# Fitting an antibody to a YCII-related protein

The surface this antibody covers is a patch of helices and adjoining loops on a YCII-related domain-containing protein from Pseudomonadota. All structures and binding outcomes here are computed; none is measured.

Target: MRWVAIFEPMPQMHAIREQFEPAHLAYLRANQKEILLAGGLRENESAPFGGGLWVLAEMSKARAVELVEQDPYFIHSKRGYKLLQWGKALQEISVTL

Starting antibody Fv: VH: QVQLVQSGAEVKKPGSSVKVSCKASGGSFSKSILSWVRQAPGQGLEWMGWIYAQIGMTNYAQKFQGRVIITADESSNTAYMELNSLKSEDTAVYYCAKFGGPVSSESGDHIYGALDIWGQGTMVTVSS VL: DIVLTQTPLSLPVSLGDQASISCRSSQSLVSSNGTTYLHWYLQKPGQSPKLLIYKASNRASGVPDRFSGSGSGTDFTLKISRVEAEDLGVYFCSQDIQSDPITFGAGTKLELK

The two are predicted to dock like this:
């Protein structure tokens, strides 16, 4: 079963993103077989990206926690997150983003 | 279990440099964060910086910025800490220490930021 | 930087005593994820520091159950229910809630009377 990580927004994330985005992107790239999709979340076009969403491959919960907590954004923020199991509703449909 | 073995003691003159090595055995350190921490005689612990080898990232404590260089050689499974422009107050034991990796799979808890494995320490004496 | 203040700096004991060591932080060590980023280390004479307690209250592997950590926010306590000779040394608290810098308390020396 795949996992979804939903990252809570926090006020200081803007500064953390400015400082650590290159390291964060390098981390996502190094783990792209396990972190299948990753992106920032914001309320609207005028709001800063405060939250985030990952879709993870099939793995243990322990591995999912490890992936989240080794991310430079997590190392420097200790931000809240939820890990939820995720089921694809339409199994036959492939999506390229 | 990963073990960290450091290079031997050194005696240095003021103004010179020292490079301390930290070799991991029993596992690769490339996906680990390694910290360097020093302890002057009779004193407490002082964090110097860390390296995250997987992503090529280093962070240095402000006190040491410009004097410390932390590197890693993945092929030899060895990290290095170089301290330049040595002064007598740099006389200390220098430790490498690994941030905790995955705890043994039970709850998914991760000892991140807790230094769970330490090298034996390297005494560096700076004297004229 | 987050300052950690340990009390007492020296704690003379007899073997078998209960011991209690305090660590007070200049800022909360509880993050928005609900985790407390306060850790305890023991450095025995002539040895490297060793992790005792992580995340305020969790014993590291191989640490006897006579050691317990408690507290939240800014006030933390390490307790030893019955001190043994192998427990003598210097105890440090440490925080990594911001991870840059990681800071340590000045240490508490547990020693025989």
């Amino acid at each position: 079963m795949r996992w979804v990580a939903i990252f809570e927004p926090m006020p200081q994330m803007h500064a953390i993103r400015e400082q650590f985005e290159p390291a964060h992107l390098a981390y996502l790239r190094a783990n792209q077989k396990e972190i299948l999709l990753a992106g920032g979340l914001r309320e609207n076009e005028s709001a800063p990206f405060g939250g985030g969403l990952w879709v993870l491959a099939e793995m243990s919960k322990a591995r999912a926690v490890e992936l989240v907590e080794q991310d430079p954004y997590f190392i420097h923020s200790k931000r809240g997150y939820k890990l939820l199991q995720w089921g694809k509703a339409l199994q036959e449909i492939s999506v390229t983003l | 279990q990963v073990q960290l073995v450091q290079s031997g003691a050194e005696v240095k003159k003021p103004g010179s440099s020292v490079k301390v090595s930290c070799k991991a055995s029993g596992g690769s350190f490339s996906k680990s964060i390694l910290s360097w921490v020093r302890q002057a005689p009779g004193q407490g612990l002082e964090w110097m910086g860390w390296i995250y080898a997987q992503i090529g990232m280093t962070n240095y404590a402000q006190k040491f910025q410009g004097r410390v260089i932390i590197t890693a050689d993945e092929s030899s499974n060895t990290a290095y800490m170089e301290l330049n422009s040595l002064k007598s107050e740099d006389t200390a034991v220098y430790y490498c220490a690994k941030f905790g990796g995955p705890v043994s799979s039970e709850s998914g808890d991760h000892i991140y930021g807790a230094l769970d494995i330490w090298g034996q320490g390297t005494m560096v004496t700076v004297s004229s | 930087d987050i300052v950690l203040t340990q009390t007492p700096l020296s704690l003379p004991v007899s073997l078998g005593d209960q011991a209690s060591i305090s660590c007070r932080s200049s800022q909360s060590l509880v993050s928005s994820n609900g985790t407390t980023y306060l850790h305890w280390y023991l450095q025995k004479p002539g040895q490297s520091p060793k992790l005792l307690i992580y995340k305020a209250s969790n014993r590291a592997s191989g640490v006897p159950d006579r050691f317990s950590g408690s507290g939240s926010g800014t006030d933390f306590t390490l307790k030893i229910s019955r001190v043994e000779a192998e427990d003598l040394g210097v105890y440090f608290c440490s925080q990594d809630i911001q991870s840059d810098p990681i800071t340590f308390g000045a240490g508490t020396k547990l020693e025989l009377k």

HC and LC mark the binder's heavy and light chains, each numbered sequentially. Residues without either prefix belong to the target. Each mutant is built on the current lead, the best design so far, and compared with it.

## The loops around I75 and K78

Problem: Would you expect HC Q54->H, HC S105->A and LC I97->L to loosen the hold on the target?

Solution: No, the predicted hold is about the same, so the starting design remains the lead. LC L97 settles against K78, which isoleucine only grazed, while HC H54 loosens the packing on A30. HC 105 makes no steady contact either way. Gains and losses may cancel.

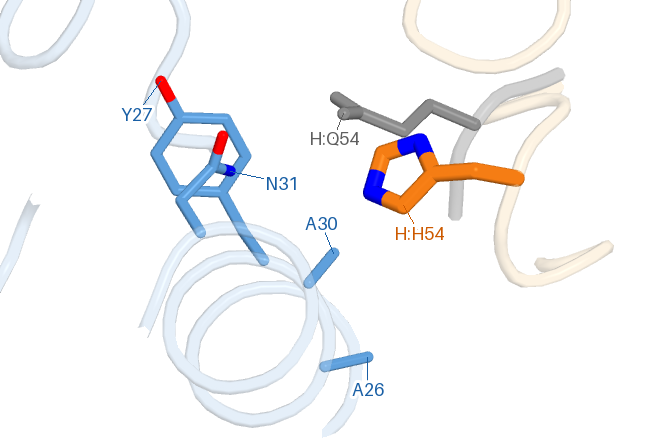
HC Q54->H is shown near A26, Y27, A30 and N31, with the old side chain gray, the new one orange and target residues blue. The close-ups each come from a single predicted structure, whose polar contacts are dashed; some don't hold up in repeat predictions, and the text doesn't count them.

Problem: Should you prioritize LC Y37->Q?

Solution: No, predicted binding falls sharply. Tyrosine lies against K78, whereas the glutamine mutant cannot be placed on the target with confidence. An aromatic face suits lysine's long, positively charged side chain, and that support is probably what goes missing.

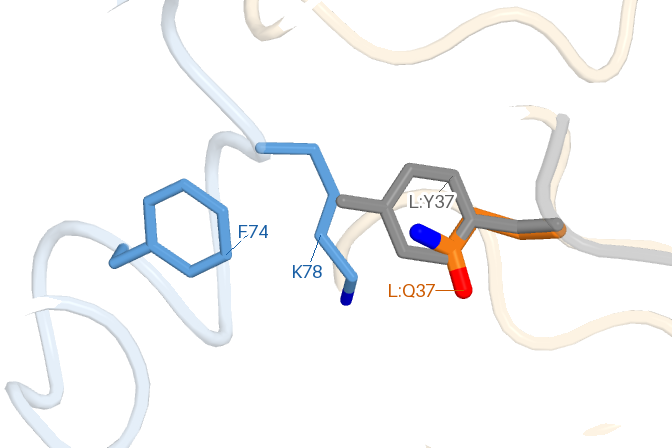
LC Y37->Q is shown beside F74 and K78, with the mutant laid onto the earlier design's pose.

Problem: Which binds more strongly, the current lead or a mutant with HC I33->R, HC Y112->L and LC S99->E?

Solution: The mutant is predicted to be stronger and becomes the lead. LC E99 trades serine's hydrogen bonds to H76 and the I75 backbone for a salt bridge with K78. HC R33 still rests on I75, while HC L112 loses tyrosine's contact with Q70. The charge pair is a plausible cause, but no substitution is tested alone.

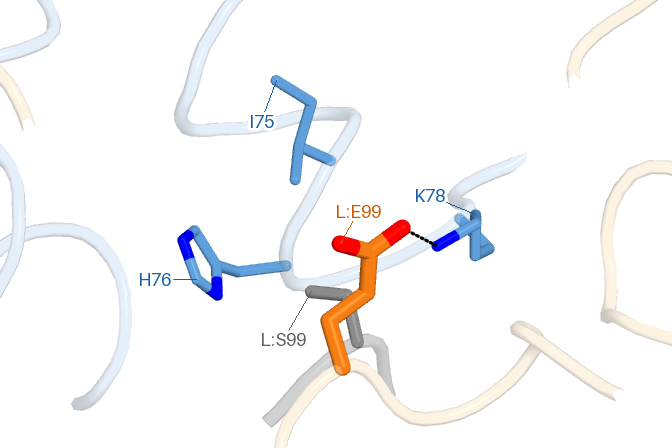
LC S99->E is shown with I75, H76 and K78.

## The heavy chain on the helices

Problem: Is it fair to say that HC M57->V with HC S105->E outperforms the current lead?

Solution: Yes, it does in the prediction, and both carry forward. Methionine reached F20, A23, P72 and H76; the compact valine keeps only A23. HC E105 now brushes S60, K61 and A62. Elsewhere, HC H110 hydrogen-bonds to E69 and HC L112 meets Q70, so a better-seated CDR-H3 loop may explain the gain.

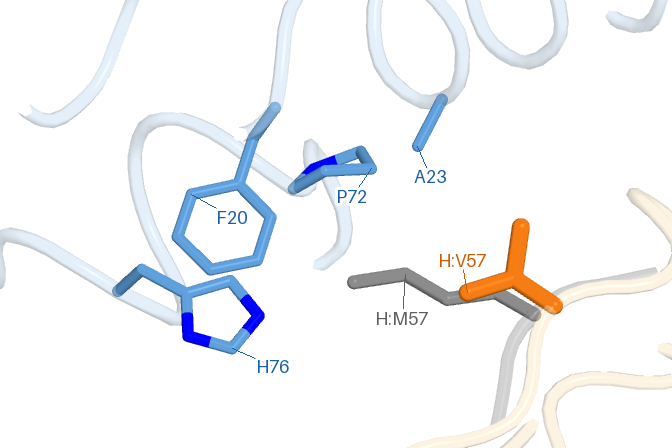
HC M57->V is shown with F20, A23, P72 and H76.

Problem: Does HC S32->I leave affinity intact?

Solution: Yes, computed affinity is about the same, and the lead stays. Serine only skims Q70, and isoleucine finds no lasting partner, so there seems little to lose or gain.

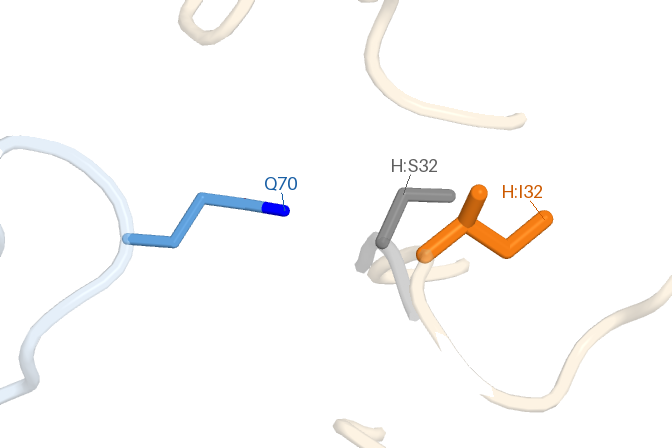
HC S32->I is shown near Q70.

Problem: Would you expect HC R33->V with HC Y52->L to loosen the hold?

Solution: Yes, the modelled hold loosens, and the pair is dropped. HC V33 no longer reaches I75. HC L52 keeps Y27 and adds P72, but loses tyrosine's packing and hydrogen bond at Q70. Either shortening could be responsible.

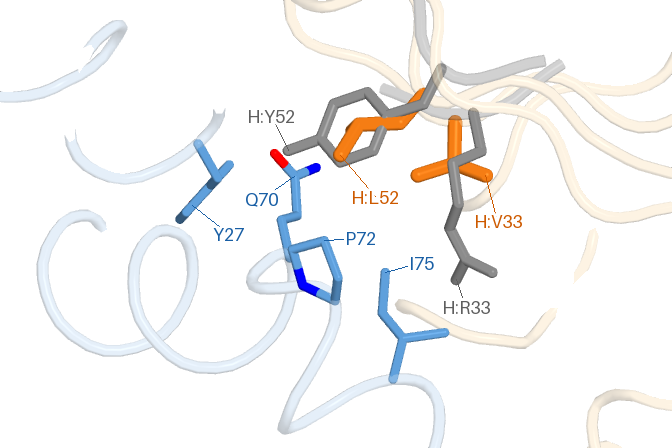
HC Y52->L and HC R33->V are shown with Y27, Q70, P72 and I75.

## CDR-L1 and the heavy-chain loops

Problem: Should you prioritize HC S107->L with LC S31->G?

Solution: No, predicted binding falls. HC L107 loses serine's faint contact with K61 and A62. LC G31 gives up packing on K78 and a hydrogen bond to its backbone, and LC N33 loses its own bond there. Glycine may leave this loop too flexible, though its effect is not isolated.

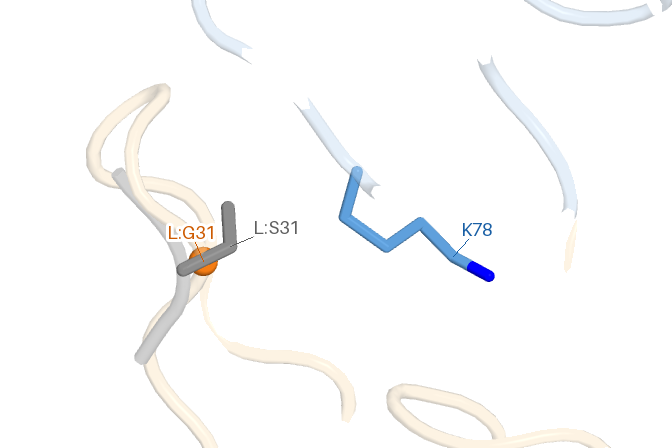
LC S31->G is shown beside K78.

Problem: How does HC R33->I with LC Y37->N rank against the current lead?

Solution: The lead is predicted to bind far more strongly and stays. HC I33 still contacts I75. LC N37 hydrogen-bonds to K78 instead of packing on it, and both the LC E99 salt bridge and the LC S31 hydrogen bond disappear. As with glutamine, an amide seems a poor replacement for the ring.

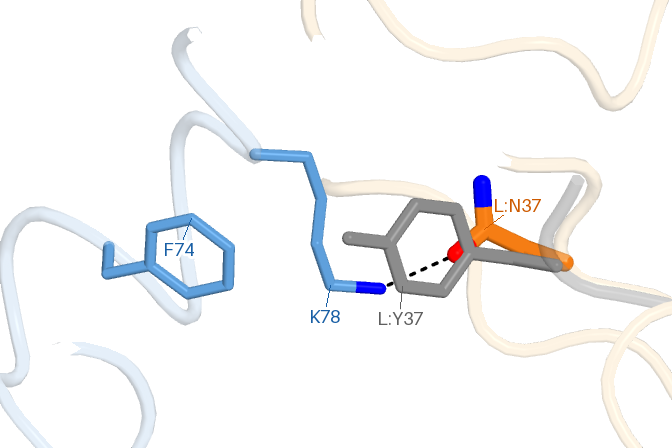
LC Y37->N is shown with F74 and K78.

## CDR-H3 and the helix carrying E69

Problem: Does HC Q54->N with HC H110->K outperform the current lead?

Solution: No, it is predicted to underperform and is set aside. The shorter HC N54 loses the hydrogen bond to N31 and hardly reaches A30. HC K110 lies on V65, abandoning histidine's packing and hydrogen bond with E69. A positive charge near glutamate does not guarantee a pairing.

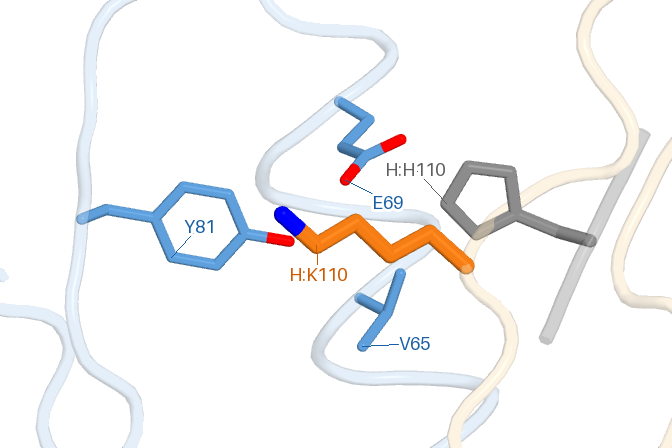
HC H110->K is shown with V65, E69 and Y81.

Problem: Does HC S104->N leave affinity unchanged?

Solution: No, predicted affinity increases, and this mutant takes the lead. Both serine and asparagine merely graze A62, so the contacts do not explain the improvement.

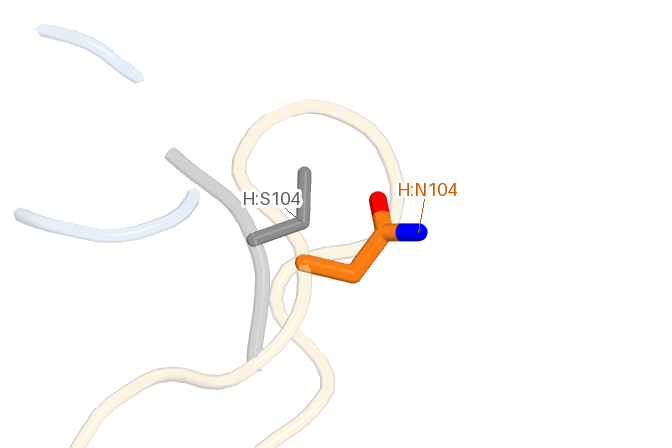
HC S104->N is shown with no target residue close enough to draw.

Problem: Would you expect HC G108->D with LC Y37->T to loosen the hold?

Solution: Yes, the predicted hold is much weaker, and neither is kept. HC D108 forms a salt bridge with K61, where glycine only brushed A62 and V65. LC T37, however, loses K78. Given the other replacements at LC 37, the missing ring is the likelier cause.

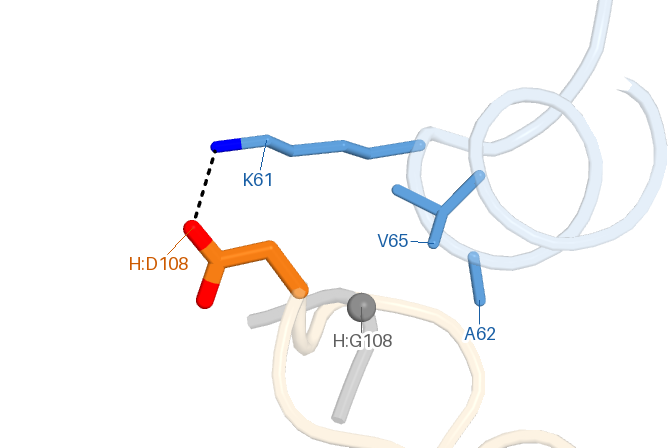
HC G108->D is shown with K61, A62 and V65.

## The loops around Y27 and Q70

Problem: Should you prioritize HC Y52->V, HC I55->Y and HC H110->R together?

Solution: No, computed binding drops steeply. HC Y55 keeps A26 and Y27, swaps P72 for A30 and hydrogen-bonds to N31. HC R110 replaces histidine's contacts with a salt bridge to E69 and packing on V65. But HC V52 loses Y27 and Q70, and HC L112 leaves E66 and Q70. The new polar bonds apparently cannot repay the lost packing.

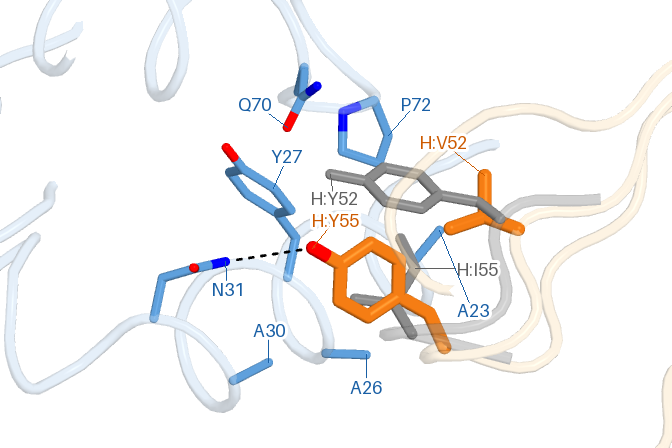
HC I55->Y and HC Y52->V are shown with A23, A26, Y27, A30, N31, Q70 and P72.

Problem: Which binds more strongly, the current lead or HC K31->L with HC R33->G?

Solution: The lead, by a wide predicted margin, so it stays. HC 31 trades its backbone hydrogen bond to Q70 for packing on R63. HC G33 has no side chain to cover I75. Both losses may contribute.

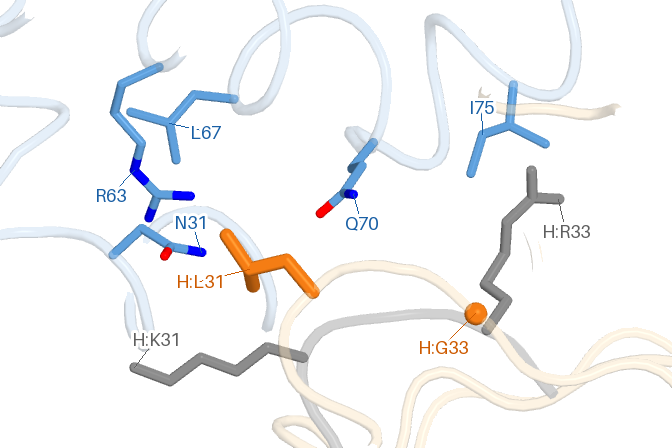
HC K31->L and HC R33->G are shown with N31, R63, L67, Q70 and I75.

## The K78 loop and the Y27 patch

Problem: Does LC S31->D outperform the current lead?

Solution: No, predicted performance is on par, and serine stays. Aspartate packs on K78 as serine does, without forming a salt bridge. LC N33 gains contact with G80 and hydrogen bonds to the R79 and Y81 backbones, to no evident benefit. A small polar side chain may be enough at LC 31.

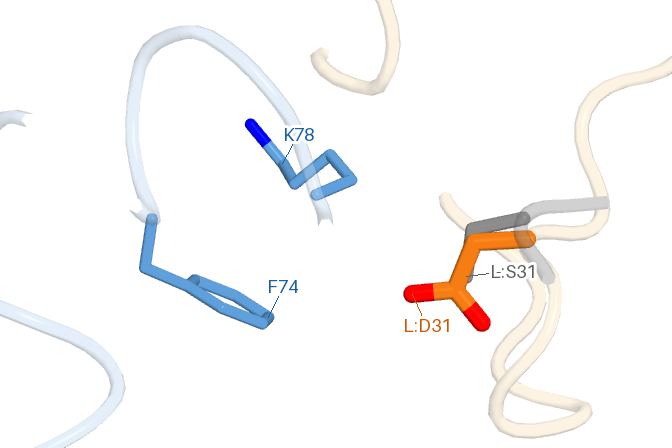
LC S31->D is shown with F74 and K78.

Problem: Does HC Y52->F with LC I97->L leave affinity unchanged?

Solution: No, predicted affinity increases, and both are kept. HC F52 preserves the packing on Y27 and Q70, suggesting that the hydroxyl is dispensable. LC L97 moves from grazing K78 to resting on it, and HC Q54 gains a hydrogen bond to N31. LC I97->L also appeared in an earlier neutral mutant, so the credit cannot be assigned.

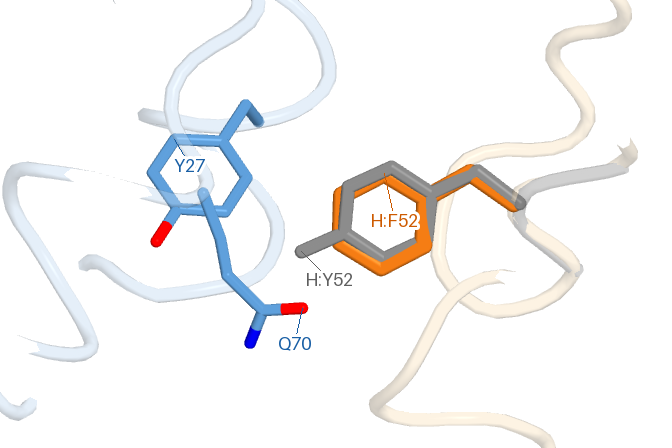
HC Y52->F is shown with Y27 and Q70.

## The assembled interface

The best design overall carries HC I33->R, HC Y52->F, HC M57->V, HC S104->N, HC S105->E, HC Y112->L, LC I97->L and LC S99->E. It is predicted to bind far better than the start, with a confidently modelled interface.

Final design: VH: QVQLVQSGAEVKKPGSSVKVSCKASGGSFSKSRLSWVRQAPGQGLEWMGWIFAQIGVTNYAQKFQGRVIITADESSNTAYMELNSLKSEDTAVYYCAKFGGPVNEESGDHILGALDIWGQGTMVTVSS VL: DIVLTQTPLSLPVSLGDQASISCRSSQSLVSSNGTTYLHWYLQKPGQSPKLLIYKASNRASGVPDRFSGSGSGTDFTLKISRVEAEDLGVYFCSQDLQEDPITFGAGTKLELK

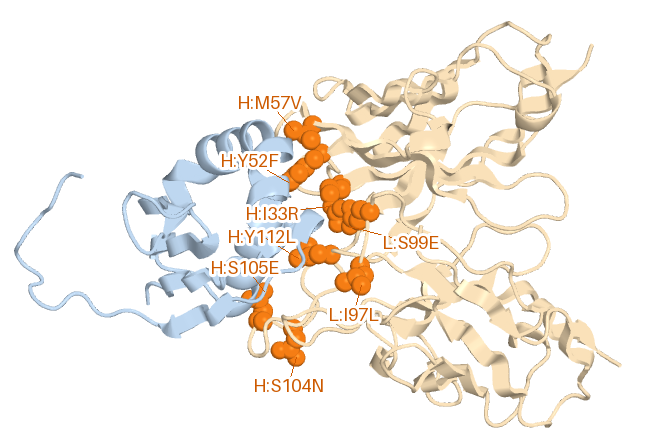
The final complex shows the target in pale blue, the binder in pale orange and side chains that differ from the start as orange spheres.

## What this target wants

The predictions favor surrounding K78: a tyrosine at LC 37 and leucine at LC 97 against its side chain, glutamate at LC 99 for its charge, and small polar residues at LC 31 and LC 33 for its backbone.

On the helices, they favor an aromatic ring at HC 52 for Y27 and Q70, a side chain at HC 33 that reaches I75, and aliphatic residues at HC 55 and HC 57 over A23, A26 and Y27. The favored design also pairs HC Q54 with N31, HC E105 with S60, HC H110 with E69, and HC L112 with E66 and Q70. Many of these preferences rest on combined substitutions. HC N104 helps on its own, for unclear reasons.

The clearest thing to avoid is replacing LC Y37 with a smaller polar residue. Mutants with aliphatic residues at HC 52, glycine at HC 33 or LC 31, or lysine or arginine at HC 110 also fare worse in the predictions, though always alongside other changes. A new salt bridge is no sure compensation for lost packing.